Designing a minibinder against mouse RhoE

A leucine in a helix of mouse RhoE, a Rho-related GTP-binding protein, anchors this account of a site built from helices, loops and strands. The binder is a 72-residue helical minibinder. All structures and binding effects here are predicted by computation; none is measured.

Target sequence: MKERRASQKLSSKSIMDPNQNVKCKIVVVGDSQCGKTALLHVFAKDCFPENYVPTVFENYTASFEIDTQRIELSLWDTSGSPYYDNVRPLSYPDSDAVLICFDISRPETLDSVLKKWKGEIQEFCPNTKMLLVGCKSDLRTDVSTLVELSNHRQTPVSYDQGANMAKQIGAATYIECSALQSENSVRDIFHVATLACVNKTNKNVKRNKSQRATKRISHMPSRPELSAVATDLRKDKAKSC

Starting binder: NPEEVIREAFRQSERSMEARFSERQYRTRLRVLEKIVERLSGSDDELDRLIVRLLNRYIERVRREIERVRRQ

The leucine is target Leu90. Each candidate mutates the incumbent, the best binder so far, and is compared with it. Mutated residues belong to the binder, and the partners they touch belong to the target.

1. Glutamine 12 to lysine, arginine 29 to tryptophan and isoleucine 51 to alanine come first. Gln12 lies against Phe57 and hydrogen-bonds to its backbone, Arg29 rests on Pro93 and salt-bridges Asp94, and Ile51 grazes Asn86 and Val87. The set is predicted to strongly disfavor complex formation. No reliable pose emerges, so new contacts cannot be read. Disturbing both polar links may be responsible. The starting binder remains the incumbent.

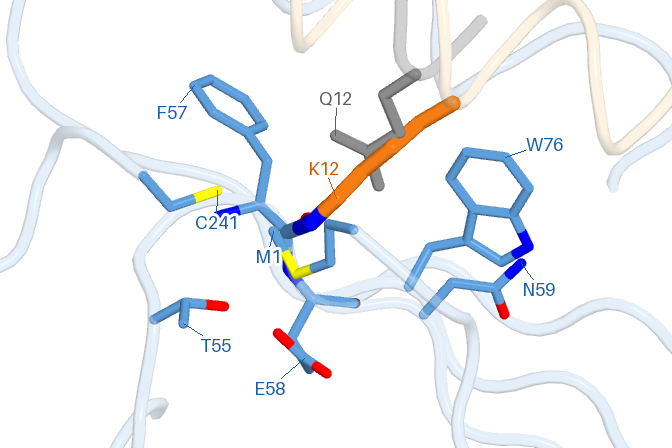
Glutamine 12 to lysine near target Phe57, Glu58 and Asn59, with the old side chain gray, the new one orange and target residues blue. The close-ups each come from a single predicted structure, whose polar contacts are dashed; a bond that most other predictions lack is treated as absent in the text.

2. The mutations are asparagine 1 to isoleucine, phenylalanine 10 to leucine and arginine 15 to proline. Asn1 brushes Tyr83, Phe10 covers Val87 and Leu90, and Arg15 has no lasting partner. The call is that predicted binding is sharply down. Leu10 keeps Leu90 but loses Val87, while Ile1 and Pro15 contact nothing steadily. Thinner packing or a proline straining helix 1 could explain the drop.

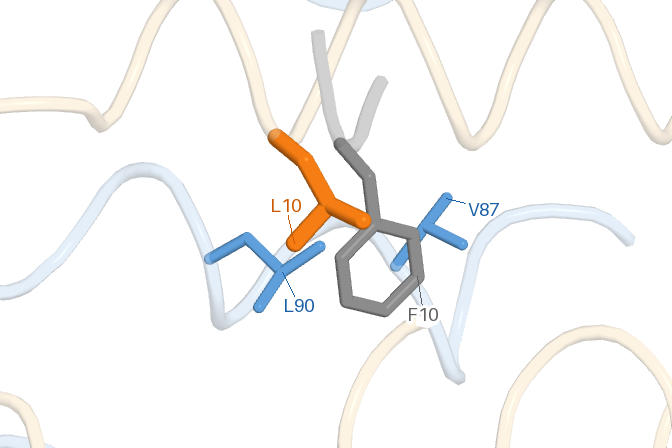
Phenylalanine 10 to leucine beside target Val87 and Leu90.

3. Glutamine 12 to glycine accompanies aspartate 48 to alanine. Gln12 holds the Phe57 backbone, and Asp48 skims Asn86. The computed binding verdict is much worsened. Neither replacement keeps a target contact, and the binder shifts. Glycine cannot make the side-chain hydrogen bond and tends to loosen helices, which plausibly contributes.

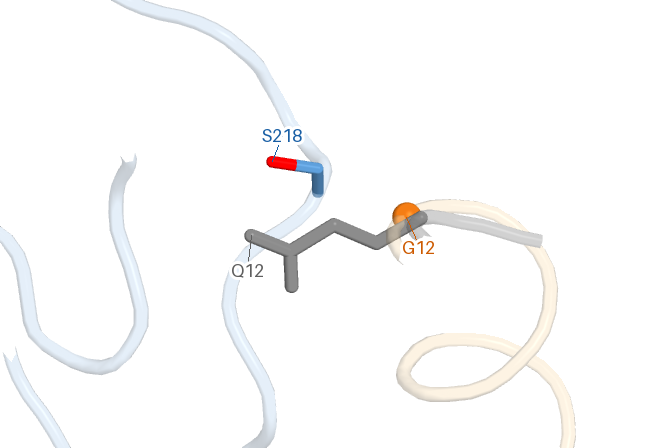
Glutamine 12 to glycine, with the incumbent laid onto the new pose and target Ser218 drawn.

4. This candidate has serine 13 to leucine, threonine 28 to alanine and glutamate 34 to glutamine. Ser13 meets Leu90, Thr28 meets Pro93, and Glu34 has no steady partner. Carrying these, the binder is expected to attach more firmly. Leu13 spans Phe57 and Leu90, while Ala28 and Gln34 make no lasting contact. The pose moves, bringing binder Val5 onto Thr55 and binder Ile36 onto Leu90. Nonpolar bulk between hydrophobic partners is a plausible gain, though no mutation is isolated. All three carry forward into the new incumbent.

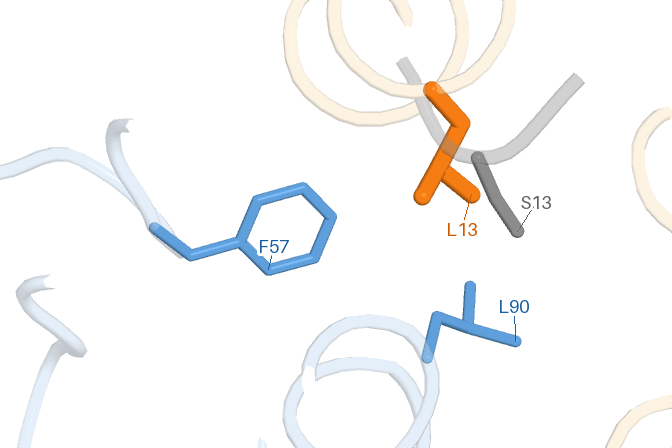
Serine 13 to leucine beside target Phe57 and Leu90.

5. Next are glutamate 18 to alanine, lysine 35 to glutamate and isoleucine 36 to glutamate. Glu18 has no stable contact, Lys35 lies on Phe124 and hydrogen-bonds to the Glu123 backbone, and Ile36 touches Asn86, Leu90 and Phe124. With these applied, modelled binding is greatly reduced. No dependable pose is found. Carboxylates probably suit neither the hydrophobic patch nor the acidic Glu123 nearby. The incumbent stays.

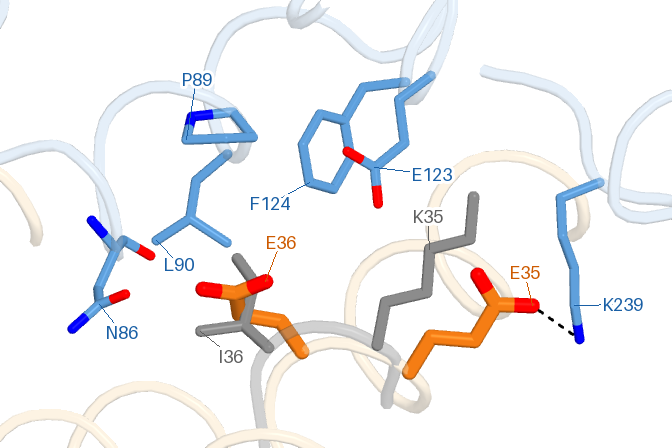
Lysine 35 to glutamate and isoleucine 36 to glutamate near target Asn86, Leu90, Glu123 and Phe124.

6. Arginine 20 to lysine joins valine 32 to isoleucine. Arg20 sits in a loop without a steady partner, and Val32 nestles among Pro89, Leu90, Pro93 and Phe124. The pair is predicted to leave complex formation about unchanged. Lys20 stays unengaged, Ile32 keeps those partners except Leu90, and binder Ile36 loses Asn86. The extra carbon seems tolerated without benefit, and neither mutation is kept.

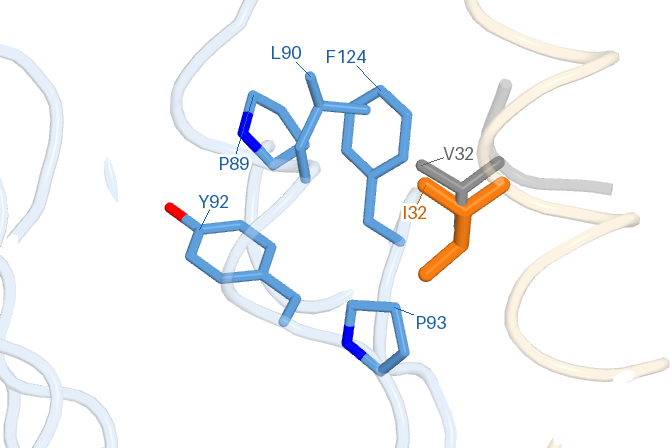
Valine 32 to isoleucine among target Pro89, Leu90, Pro93 and Phe124.

7. Serine 22 to methionine comes with arginine 39 to methionine. Ser22 is a loop residue with no lasting contact, while Arg39 salt-bridges Glu123 and leans on Phe124. Here the computed call is that binding is far down. The complex has no trustworthy pose. Methionine offers length without charge, so losing the salt bridge is a reasonable suspect.

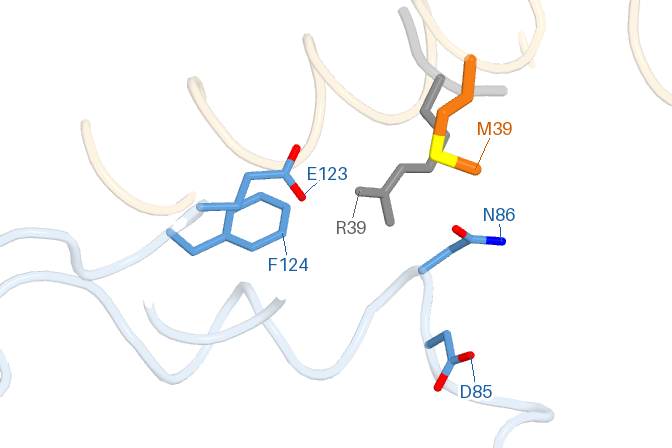
Arginine 39 to methionine, laid onto the incumbent's pose near target Asn86, Glu123 and Phe124.

8. Glutamate 8 to alanine is paired with isoleucine 51 to valine. Glu8 has no steady partner, and Ile51, in helix 3, presses on Val87. The predicted verdict is substantially worsened binding. Ala8 stays unengaged and Val51 only grazes Val87. Helix 1 contacts rearrange, with binder Val5 trading Thr55 for Val56 and binder Ile6 losing Tyr84. Shortening residue 51 may loosen packing, but the contacts do not fully explain so large a drop.

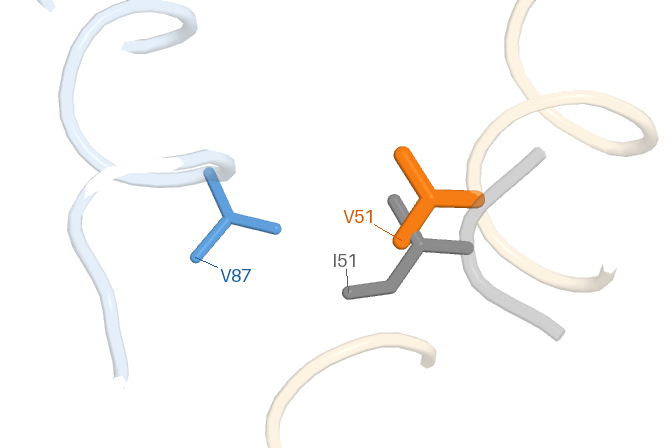
Isoleucine 51 to valine beside target Val87.

9. The mutations are glutamine 25 to glutamate, leucine 33 to isoleucine and arginine 39 to isoleucine. Gln25 touches Asp94, Leu33 brushes Leu90, and Arg39 engages Glu123 and Phe124. Carrying them, the binder is modelled to attach far less firmly. Glu25 puts negative charge beside Asp94, Ile33 still just reaches Leu90, and Ile39 scarcely meets either old partner. Repulsion and the missing salt bridge could both contribute.

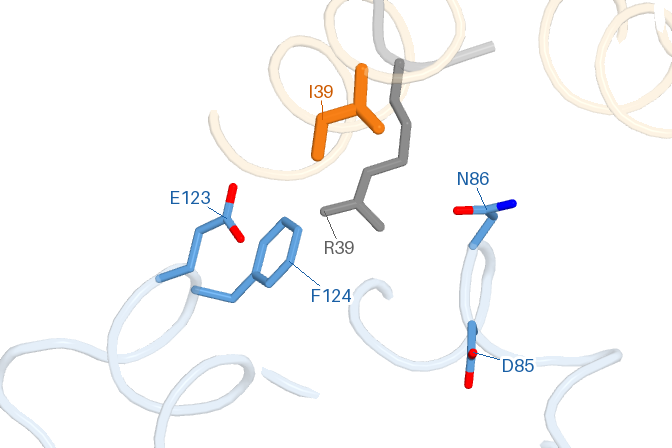
Arginine 39 to isoleucine near target Asn86, Glu123 and Phe124.

10. Valine 5 to tyrosine goes with arginine 24 to tryptophan. Val5 fits against Thr55 and Tyr84, and Arg24 has no regular contact. With both applied, expected binding is heavily reduced. The binder shifts, Tyr5 keeps only Tyr84, and Trp24 finds no partner. The tyrosine ring may be too large for the space valine occupies.

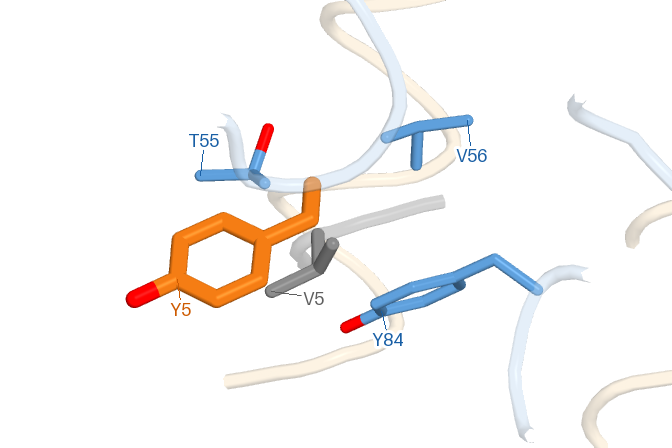
Valine 5 to tyrosine near target Thr55, Val56 and Tyr84.

11. This set is glutamate 8 to proline, glutamine 25 to alanine and arginine 39 to leucine. Glu8 is unengaged, Gln25 touches Asp94, and Arg39 meets Glu123 and Phe124. The computation suggests that it strongly disfavors complex formation. In a shifted pose, Pro8 grazes Phe57, Ala25 loses Asp94, and Leu39 retains only Phe124. Nonpolar packing again appears a poor substitute for the salt bridge, although proline in helix 1 is another possible cause.

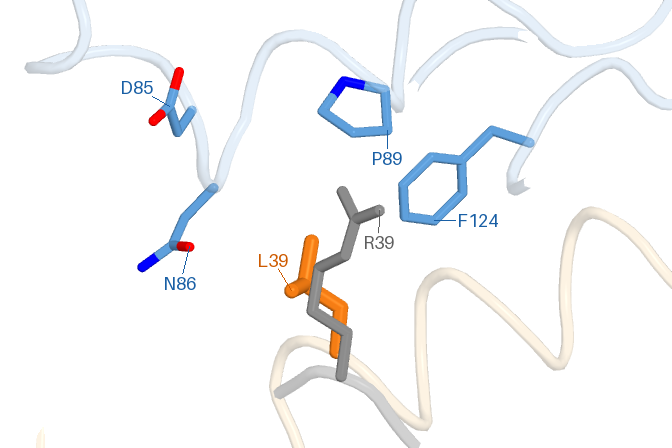
Arginine 39 to leucine, with the incumbent laid onto the new pose near target Asn86, Pro89 and Phe124.

12. Isoleucine 6 to methionine accompanies isoleucine 36 to phenylalanine. Ile6 lies on Tyr84 and Val87, and Ile36 on Asn86, Leu90 and Phe124. The call is that predicted binding is roughly flat. Both replacements keep those partners, and Phe36 adds Pro89. These positions seem to accept other hydrophobic shapes, yet added contact brings no evident gain. The incumbent is retained.

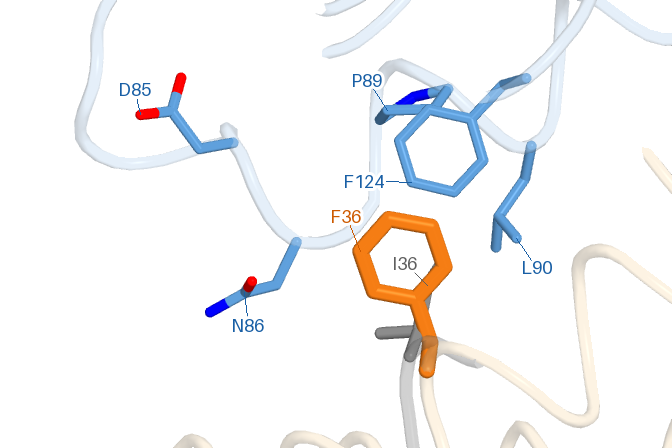
Isoleucine 36 to phenylalanine among target Asn86, Pro89, Leu90 and Phe124.

13. Isoleucine 6 to lysine comes with arginine 29 to tyrosine. Ile6 touches Tyr84 and Val87, while Arg29 rests on Pro93 and salt-bridges Asp94, close to the like-charged target Lys25. The modelled binding verdict is severely worsened. Lys6 keeps only Val87 and Tyr29 only Pro93. The pose shifts, and binder Arg24 takes up Asp94, evidently without compensating. Charge on a hydrophobic surface and removal of the original salt bridge are both plausible costs.

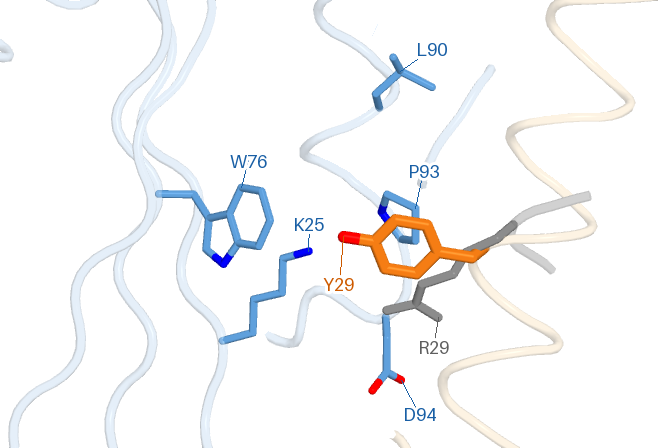
Arginine 29 to tyrosine near target Lys25, Pro93 and Asp94.

14. The mutations are alanine 9 to arginine, arginine 20 to phenylalanine and leucine 47 to phenylalanine. Ala9 sits against Val56 and Phe57, Arg20 is unengaged, and Leu47 touches Tyr83. Carrying these, the binder is predicted to attach much less firmly. Arg9 lies on Phe57 and Trp76 and hydrogen-bonds to Asn59, Ser91 and the Asp77 backbone. Phe47 keeps Tyr83, Phe20 finds nothing, and binder Leu55 loses Leu90. Burying a bulky charge may cost more than the new bonds repay.

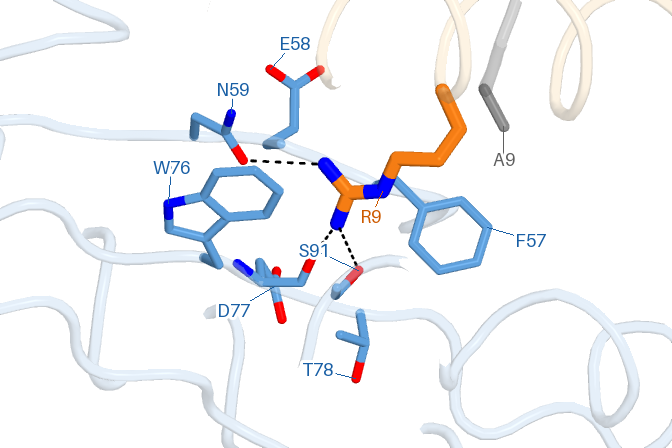
Alanine 9 to arginine among target Phe57, Asn59, Trp76, Asp77 and Ser91.

15. Proline 2 to histidine is paired with arginine 7 to glutamate. Pro2 rests on Tyr83, and Arg7 has no steady partner. With both applied, computed binding is enhanced. His2 contacts Tyr83 and Tyr84 and hydrogen-bonds to the latter, while Glu7 stays unengaged. A polar ring plausibly suits these tyrosines, though an indirect effect of Glu7 cannot be excluded. Both mutations are kept.

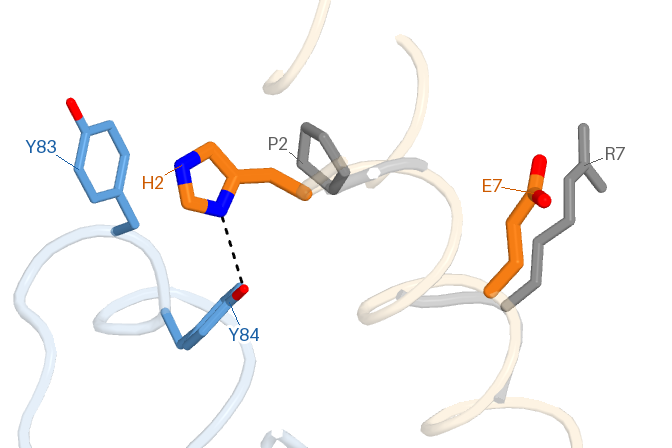
Proline 2 to histidine and arginine 7 to glutamate, with target Tyr83 and Tyr84.

Candidate 15 is the best overall, combining His2, Glu7, Leu13, Ala28 and Gln34. It has a confidently modelled interface and is predicted to bind far better than the starting binder.

Final binder: NHEEVIEEAFRQLERSMEARFSERQYRARLRVLQKIVERLSGSDDELDRLIVRLLNRYIERVRREIERVRRQ

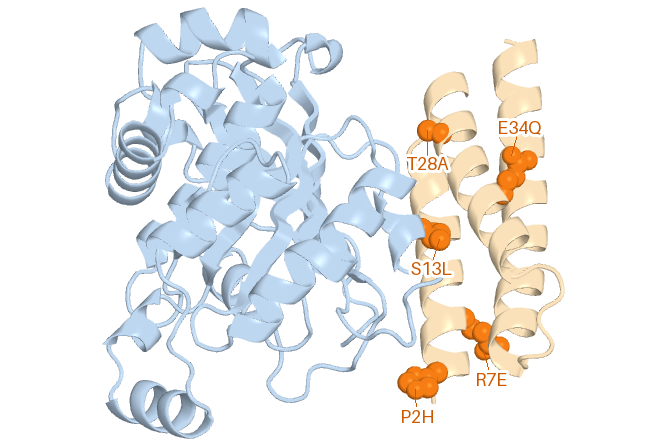
The final complex, with the target pale blue, the binder pale orange and side chains that differ from the start as orange spheres.

Since every candidate combines mutations, preferences at individual positions are inferences. The predictions favor hydrophobic cover over target Phe57, Val87, Leu90 and Phe124, supplied by binder Ile6, Phe10, Leu13, Val32, Ile36 and Ile51. Methionine at 6, isoleucine at 32 and phenylalanine at 36 appear tolerated, and positions 5 and 9 seem best kept small.

Around that patch, they favor binder His2 at the target tyrosines, Gln12 bonding to the Phe57 backbone, Lys35 and Arg39 at Glu123, and Arg29 at Asp94. They argue against charge at binder positions 6, 9 and 36, acids at 25 and 35, uncharged replacements for Arg29 or Arg39, shorter side chains at 10 and 51, and proline or glycine in the middle of helix 1.